# Designing a minibinder for a DUF3343 domain-containing protein

Target, a DUF3343 domain-containing protein from Eubacteriales: MSECYLSLVSLTYAYKAKESLRRRGISCRIVYTPEHLHTRGCGYSVAVQGDCERAARVLRQDGIKILN

Starting minibinder: SNEIKKLSSKEIVKLAKIILKKYEKDLSPEIVLTIKLLIRAIAKEELDKIEEDIFRNFLKDQLKDLEKKNGVSFKDIVKDVLD

Computed backbone of the complex, before any changes:
């Protein structure tokens, strides 16, 4: 089972992302960004099971910037 | 320090509310919003244990910043939660 991680600028935006995805039926969890995915140090991500492209589109449509 | 880790979910919510009541003017609008959203999320049982731990660490960092900037006593705030 694979997870994808969509990195957010802050904990505020991680929570906003979780609510945005939940409204569209996409479950996810807020996590610290895994170290192997760091491009710019520690941060917050939403971990999404499955359809990562759909999740990313949803966040962009809601105006939520994804750092990766 | 580690006293926040030992607080129950209800005590964490009480801590967050005390921080807002006493120190909202000393916090950025983004931090205030984050605290309000996470209080709501815990009340609705929308966070798992990992997510609550992230919130606890976030609150700990805010208290440390307040202590450094404003002379606020971390220990006194946590004591108020427990009392």

All structures and effects on binding here are computed, not measured, and reflect how a predictive model judges the interface.

1. What does L38G+A41F do in the binder's second helix? Predicted binding becomes far stronger, and this variant replaces the starting design as the reference, the design that trials build on and are compared with. Binder Ala41 touches only target Tyr15, whereas Phe41 also reaches Lys18 and Glu19. Gly38 gives up the leucine's contact with target Leu11, and binder Thr34 now meets target Tyr15. The larger ring, the room freed by glycine, or both could be responsible.

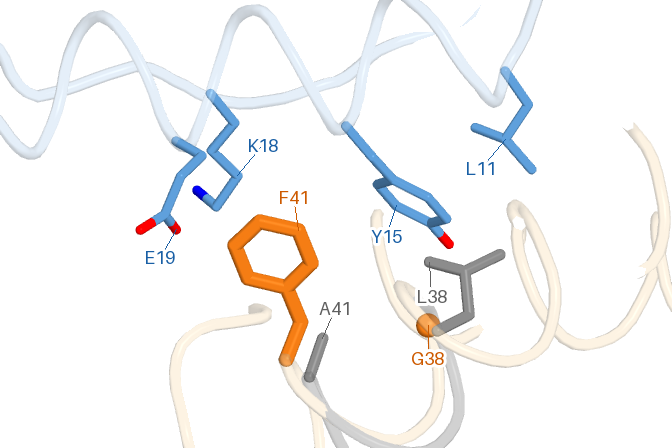
L38G+A41F beside target Leu11, Tyr15, Lys18 and Glu19, with old side chains in gray, new ones in orange and target residues in blue. These views use one predicted model apiece and draw its polar contacts as dashes; some don't hold up in repeat predictions, and the text doesn't count them.

2. What follows from F41A+L82A, which restores alanine at binder position 41 and trims a residue in the fourth helix? The modelled interaction is about the same, so the reference stays. Ala41 loses the ring's packing against target Tyr15, Lys18 and Glu19, while position 82 has no lasting target contact either way. The ring thus appears dispensable, which points to Gly38 as the likelier source of the earlier gain.

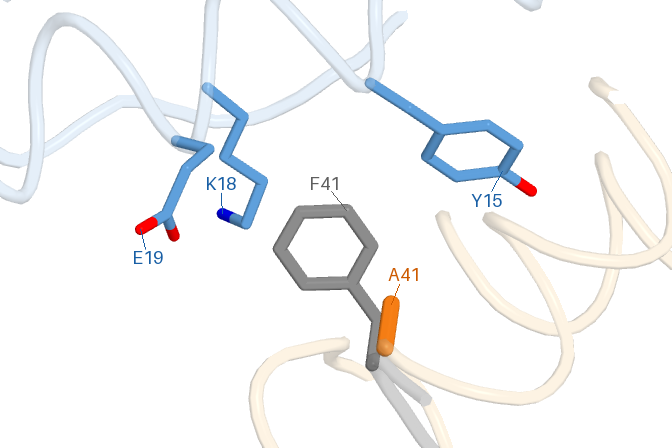
F41A beside target Tyr15, Lys18 and Glu19.

3. How does the binder respond to T34L+I54V? Predicted binding is far weaker. In the reference, binder Thr34 hydrogen-bonds to target Thr12 and rests against Leu11 and Tyr15, while Ile54, in the binder's third helix, fits against target Leu11, Ile30, Val31, Tyr32 and Tyr44. The variant cannot be placed reliably on the target, so its contacts are unknown. Leucine lacks threonine's hydroxyl and valine is shorter than isoleucine, and either difference could matter.

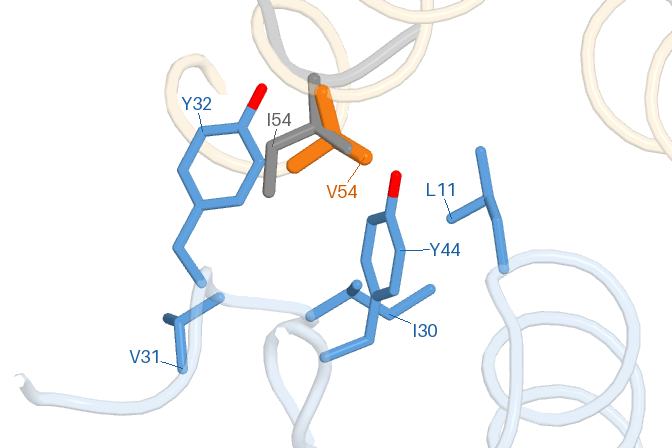
I54V, with the variant laid onto the reference's pose, beside target Leu11, Ile30, Val31, Tyr32 and Tyr44.

4. What happens with larger aromatic side chains in the third helix, as in E51F+F58W? The modelled interaction gets much weaker. Binder Glu51 forms a salt bridge with target Lys18 and a hydrogen bond to the backbone of Ile30. Phe51 lies against target Tyr15 and Ile30 but can make neither bond. Trp58 touches target Leu11, as Phe58 does. The lost polar bonds are a plausible cause, although the tryptophan's bulk may contribute.

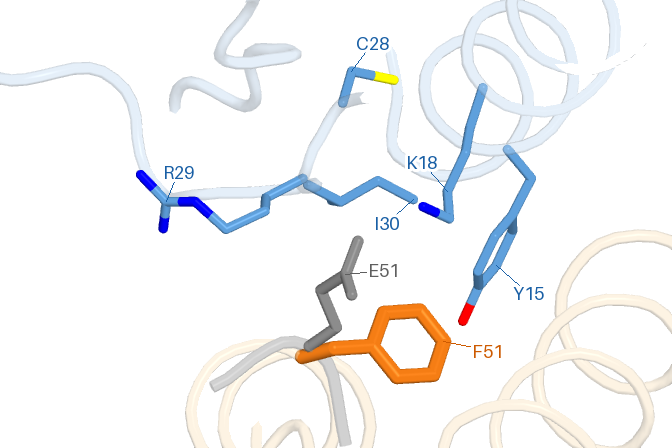
E51F among target Tyr15, Lys18, Arg29 and Ile30.

5. Does L37W+F41Y, in the second helix, make a difference? Predicted binding is essentially unchanged. Binder Trp37 extends the leucine's contact with target Tyr15 to Lys16 and Glu19, and Tyr41 adds hydrogen bonding, including to the backbone of target Tyr15. Meanwhile, the backbone of binder Glu46 loses its hydrogen bond to target Lys18. The new contacts bring no net benefit, and neither substitution is kept.

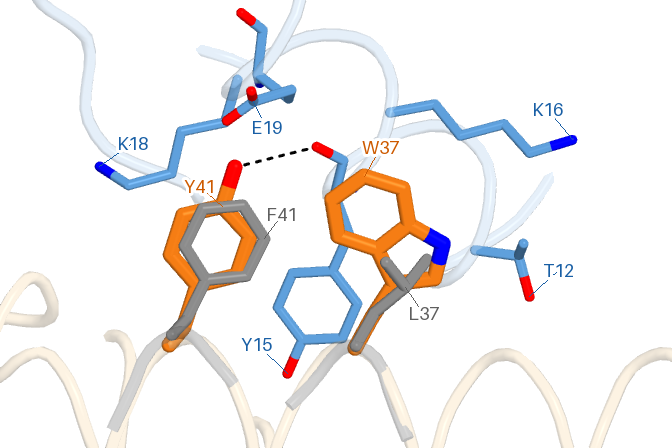
L37W+F41Y near target Tyr15, Lys16, Lys18 and Glu19.

6. What about F41A+E46P, which puts proline in the loop after the binder's second helix? The modelled interaction holds about level. Pro46 gives up the glutamate's salt bridge with target Arg22 and backbone hydrogen bond to Lys18, but also removes a negative charge near Glu19. Ala41 still touches target Tyr15. New salt bridges, from binder Arg40 to target Glu19 and binder Glu45 to target Lys18, may offset the losses.

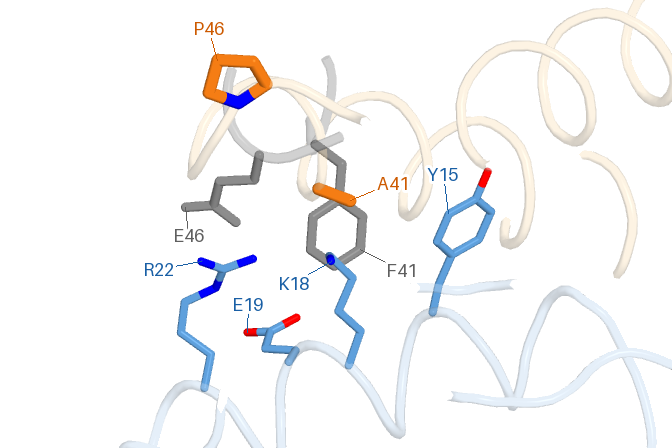
F41A+E46P with target Tyr15, Lys18, Glu19 and Arg22.

7. How does E46Y+I54F fare? Predicted binding is weaker. Binder Tyr46 stays against target Arg22 but loses the salt bridge, along with the backbone bond to target Lys18. Phe54 meets the same target residues as Ile54, though a flat ring may fit them less well. Since proline at position 46 is tolerated in trial 6, suspicion falls more on Phe54, but this pair does not isolate it.

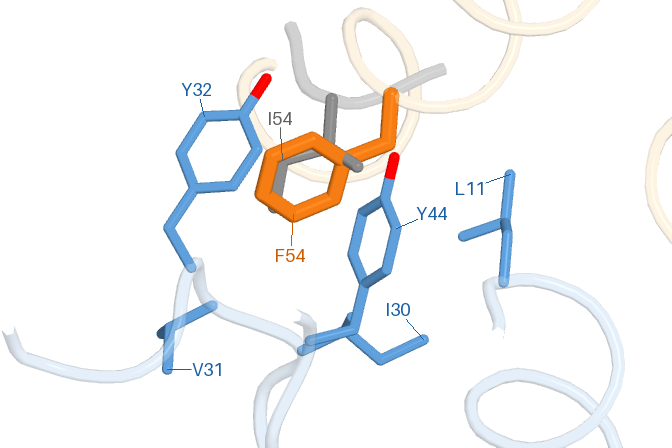
I54F against target Leu11, Ile30, Val31, Tyr32 and Tyr44.

8. What comes of the two tyrosines in G38Y+I54Y? The modelled interaction gets far weaker. Binder Tyr54 gains a hydrogen bond to the backbone of target Tyr32 but loses Leu11, and Tyr38 only grazes target Tyr15 despite its size. Binder Leu33 also leaves target Thr12, and binder Asn57 loses its bond to target Tyr32. These scattered losses suggest that bulk at one or both positions shifts the helices.

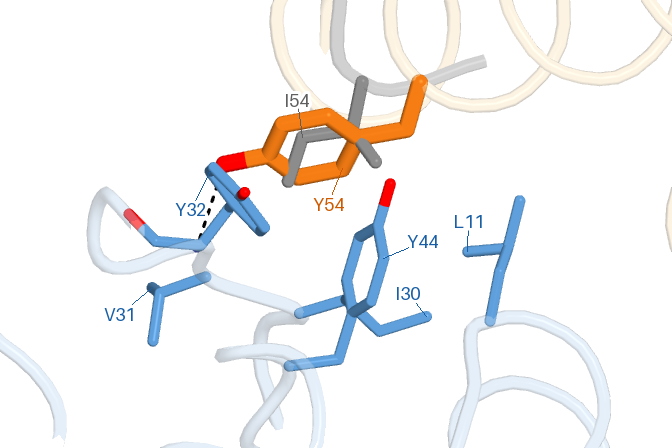
I54Y against target Leu11, Ile30, Val31, Tyr32 and Tyr44.

9. Where does T34M+L47Q leave the design? It weakens predicted binding. Binder Met34 lies against target Leu11, Thr12 and Tyr15, but without threonine's hydrogen bond to Thr12. In the binder's loop, Gln47 loses the leucine's packing against target Lys18, and neighbouring Glu46 loses its bonds to target Lys18 and Arg22. Either the missing hydroxyl or a loosened loop could explain the decline.

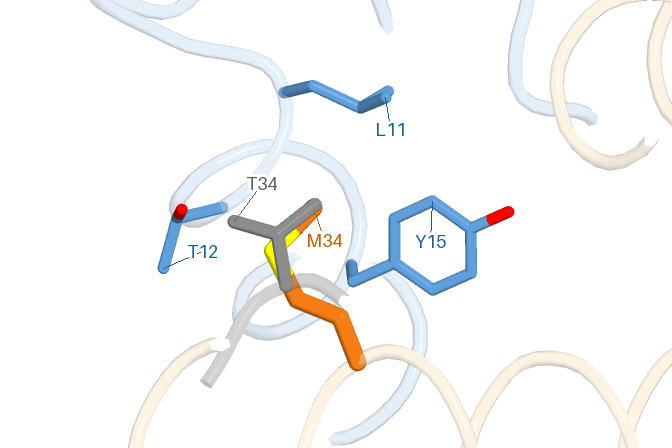
T34M beside target Leu11, Thr12 and Tyr15.

10. What is the effect of A16G+E30D? The modelled interaction stays much as it is. Binder position 16, in the first helix, makes no persistent target contact with either residue. In the second helix, Asp30 trades the glutamate's packing against target Thr12 for a hydrogen bond to it from the binder's backbone, apparently an even exchange.

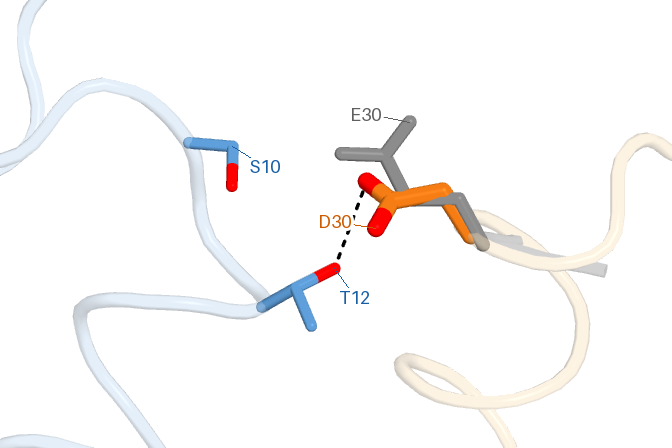
E30D next to target Ser10 and Thr12.

11. How does L37M+E46Q compare with the reference? Predicted binding is stronger, and both substitutions are carried into a new reference. Flexible Met37 keeps the contact with target Tyr15 and adds Lys16. Gln46 retains the backbone bond to target Lys18 and the packing against Arg22, shedding both the salt bridge and the like charge near Glu19. Binder Arg40 now pairs with target Glu19. Relief of repulsion may help, but trials 6 and 7 also remove that charge without a gain, so preserved loop contacts or the methionine probably matter.

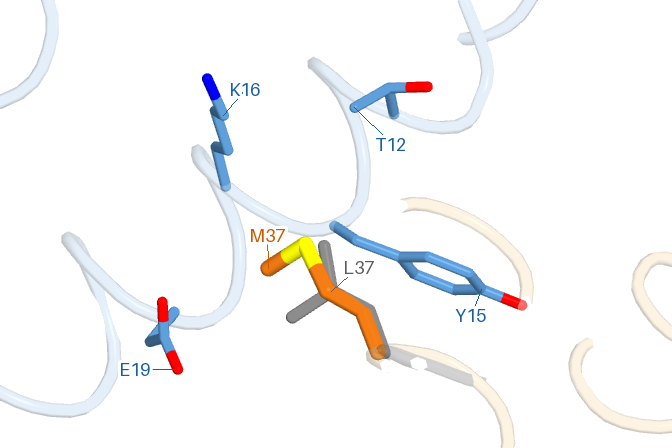
L37M near target Thr12, Tyr15, Lys16 and Glu19.

12. What do the shorter side chains of E30D+M37N bring? The modelled interaction gets weaker. In this reference, binder Glu30 hydrogen-bonds to target Ser10 and Thr12, whereas Asp30 keeps only its backbone bond to Thr12. Asn37 touches target Tyr15 but not Lys16, and binder Gln46 loses its hold on target Lys18 and Arg22. E30D is tolerated in trial 10, which hints at Asn37 as the cause, although Glu30 now has more to lose.

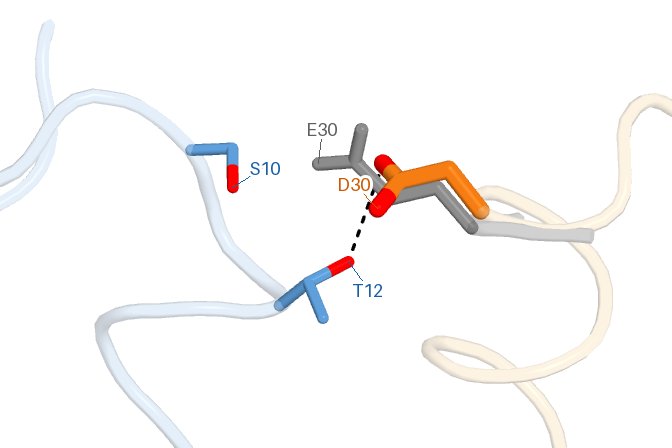
E30D with target Ser10 and Thr12.

13. Does S9K+N57V change the picture? Predicted binding remains about the same. Binder position 9 has no stable contact with the target before or after. Val57 cannot make the asparagine's hydrogen bond to target Tyr32 and only brushes that residue. The bond seems to contribute little, perhaps because water can satisfy the same groups.

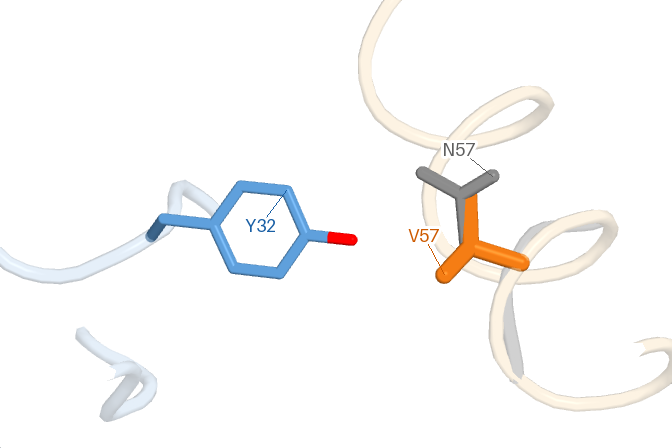
N57V beside target Tyr32.

14. What if D61F+F74E removes an acid from the third helix and adds one to the fourth? There is no appreciable change in the modelled interaction. Neither binder position engages the target consistently, with the old residue or the new. A hydrophobic ring presumably offers little where it has no partner.

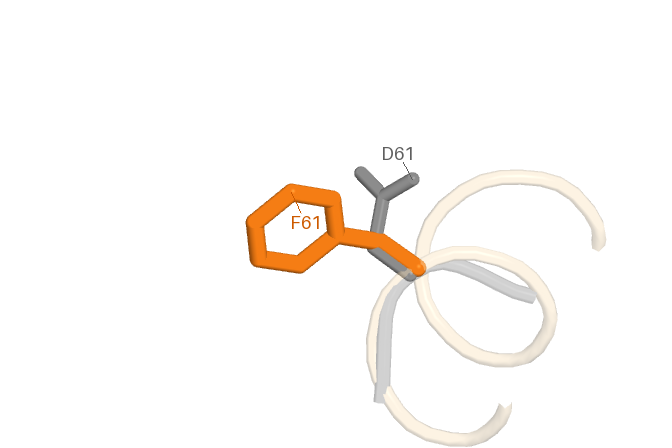
D61F, with no target residue close enough to be drawn.

15. How does T34S+M37V play out? Predicted binding is weaker. Binder Ser34 still hydrogen-bonds to target Thr12 but, lacking threonine's methyl group, no longer packs against Leu11, Thr12 or Tyr15. Val37 keeps target Tyr15 and loses Lys16, while binder Arg40 and Phe41 both lose their contacts with target Glu19. New contacts elsewhere, including a salt bridge from binder Asp48 to target Arg29, apparently cannot make up for the thinner packing along the second helix.

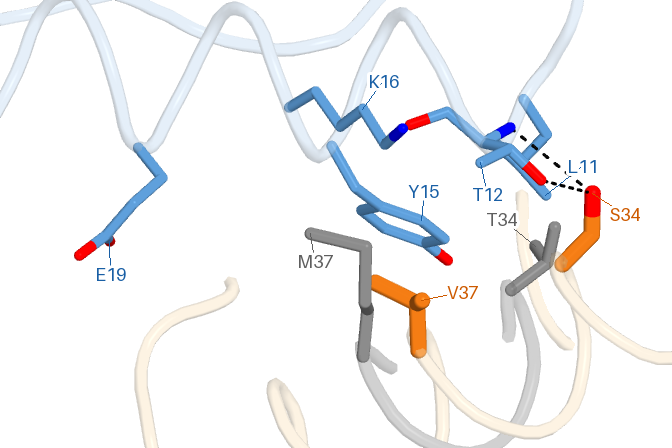
T34S+M37V beside target Leu11, Thr12, Tyr15, Lys16 and Glu19.

16. What does I50L+N57M do in the third helix? The modelled interaction is comparable to that of the reference. Binder position 50 exchanges a glancing contact with target Ile30 for one with Val31. Met57 merely skims target Tyr32, again suggesting that the asparagine's hydrogen bond is optional.

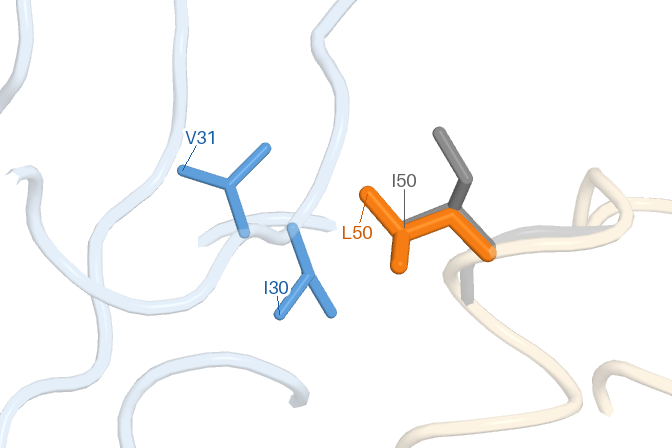
I50L near target Ile30 and Val31.

17. What results when T34S+I54V takes a methyl group from each side chain? The modelled interaction gets weaker. Binder Ser34 keeps its hydrogen bonding to target Thr12 and its contact with Leu11, but loses Tyr15. Val54 still meets target Val31, Tyr32 and Tyr44 but falls short of Leu11 and Ile30. Both losses may count. The decline is milder than in trial 3, suggesting that serine suits position 34 better than leucine does, though the references differ.

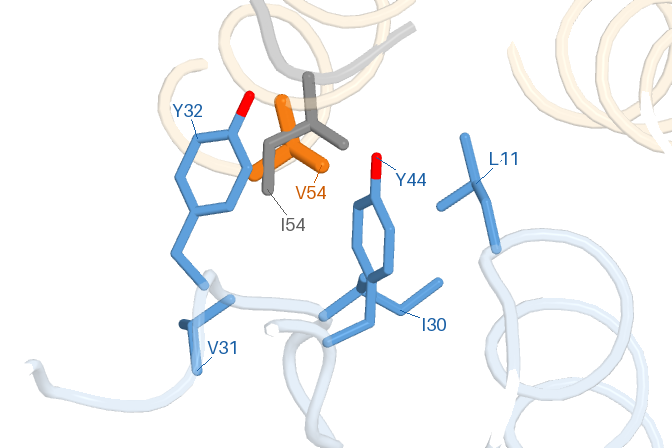
I54V among target Leu11, Ile30, Val31, Tyr32 and Tyr44.

18. How does the design take T34I+F55L? Predicted binding is far weaker. Binder Ile34 covers target Leu11, Thr12 and Tyr15 as threonine does, but the hydrogen bond to Thr12 is gone. Leu55 scarcely reaches target Tyr15, which Phe55 rests against, and binder Leu33 loses contact with target Thr12. The result fits a need for a hydroxyl at position 34, although the missing ring could share the blame.

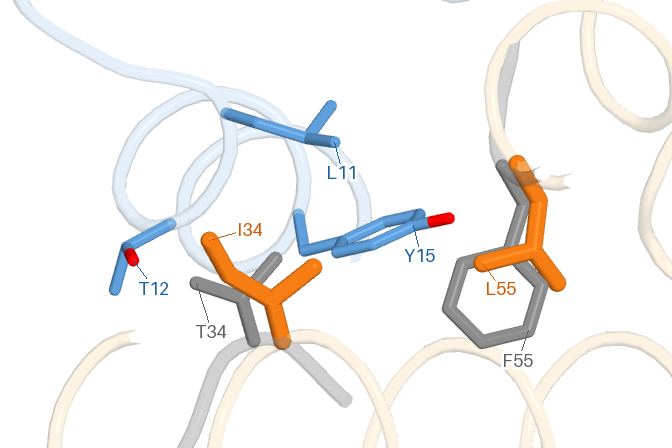
T34I+F55L beside target Leu11, Thr12 and Tyr15.

The best design overall is the reference from trial 11, carrying L37M+L38G+A41F+E46Q. Its interface is modelled with confidence, and its predicted binding is far stronger than that of the starting design.

Final sequence: SNEIKKLSSKEIVKLAKIILKKYEKDLSPEIVLTIKMGIRFIAKEQLDKIEEDIFRNFLKDQLKDLEKKNGVSFKDIVKDVLD

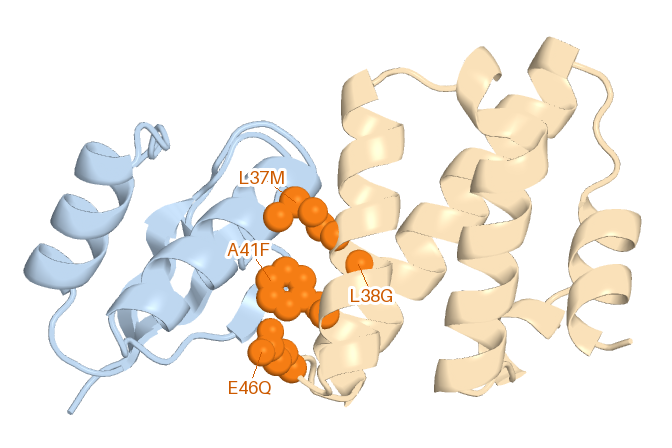
The whole final complex, with the target in pale blue, the binder in pale orange and side chains that differ from the start as orange spheres.

The predictions favor a binder whose second and third helices fit closely around target Leu11, Thr12 and Tyr15 and along the strand from Arg29 to Tyr32. At binder position 34 they favor threonine, which combines a hydrogen bond with compact packing. At 54 they favor isoleucine, which spans the hydrophobic patch of target Leu11, Ile30, Val31, Tyr32 and Tyr44. At 51 they favor glutamate, which engages target Lys18 and the backbone of Ile30. Every variant altered at these positions has weaker predicted binding, though each carries a second substitution, so the individual preferences are inferences.

Around this core, the predictions favor glycine at binder position 38, and flexible, nonpolar Met37 together with neutral Gln46. Binder Leu47, Phe55 and Phe58 supply packing that seems worth retaining. Position 41 accepts alanine or an aromatic ring, and positions 50 and 57 tolerate the replacements tried, as do those away from the target. The changes to avoid, by these predictions, are removing the hydroxyl or methyl of Thr34, shrinking Ile54 or making it aromatic, trading Glu51 for a ring, and shortening Met37.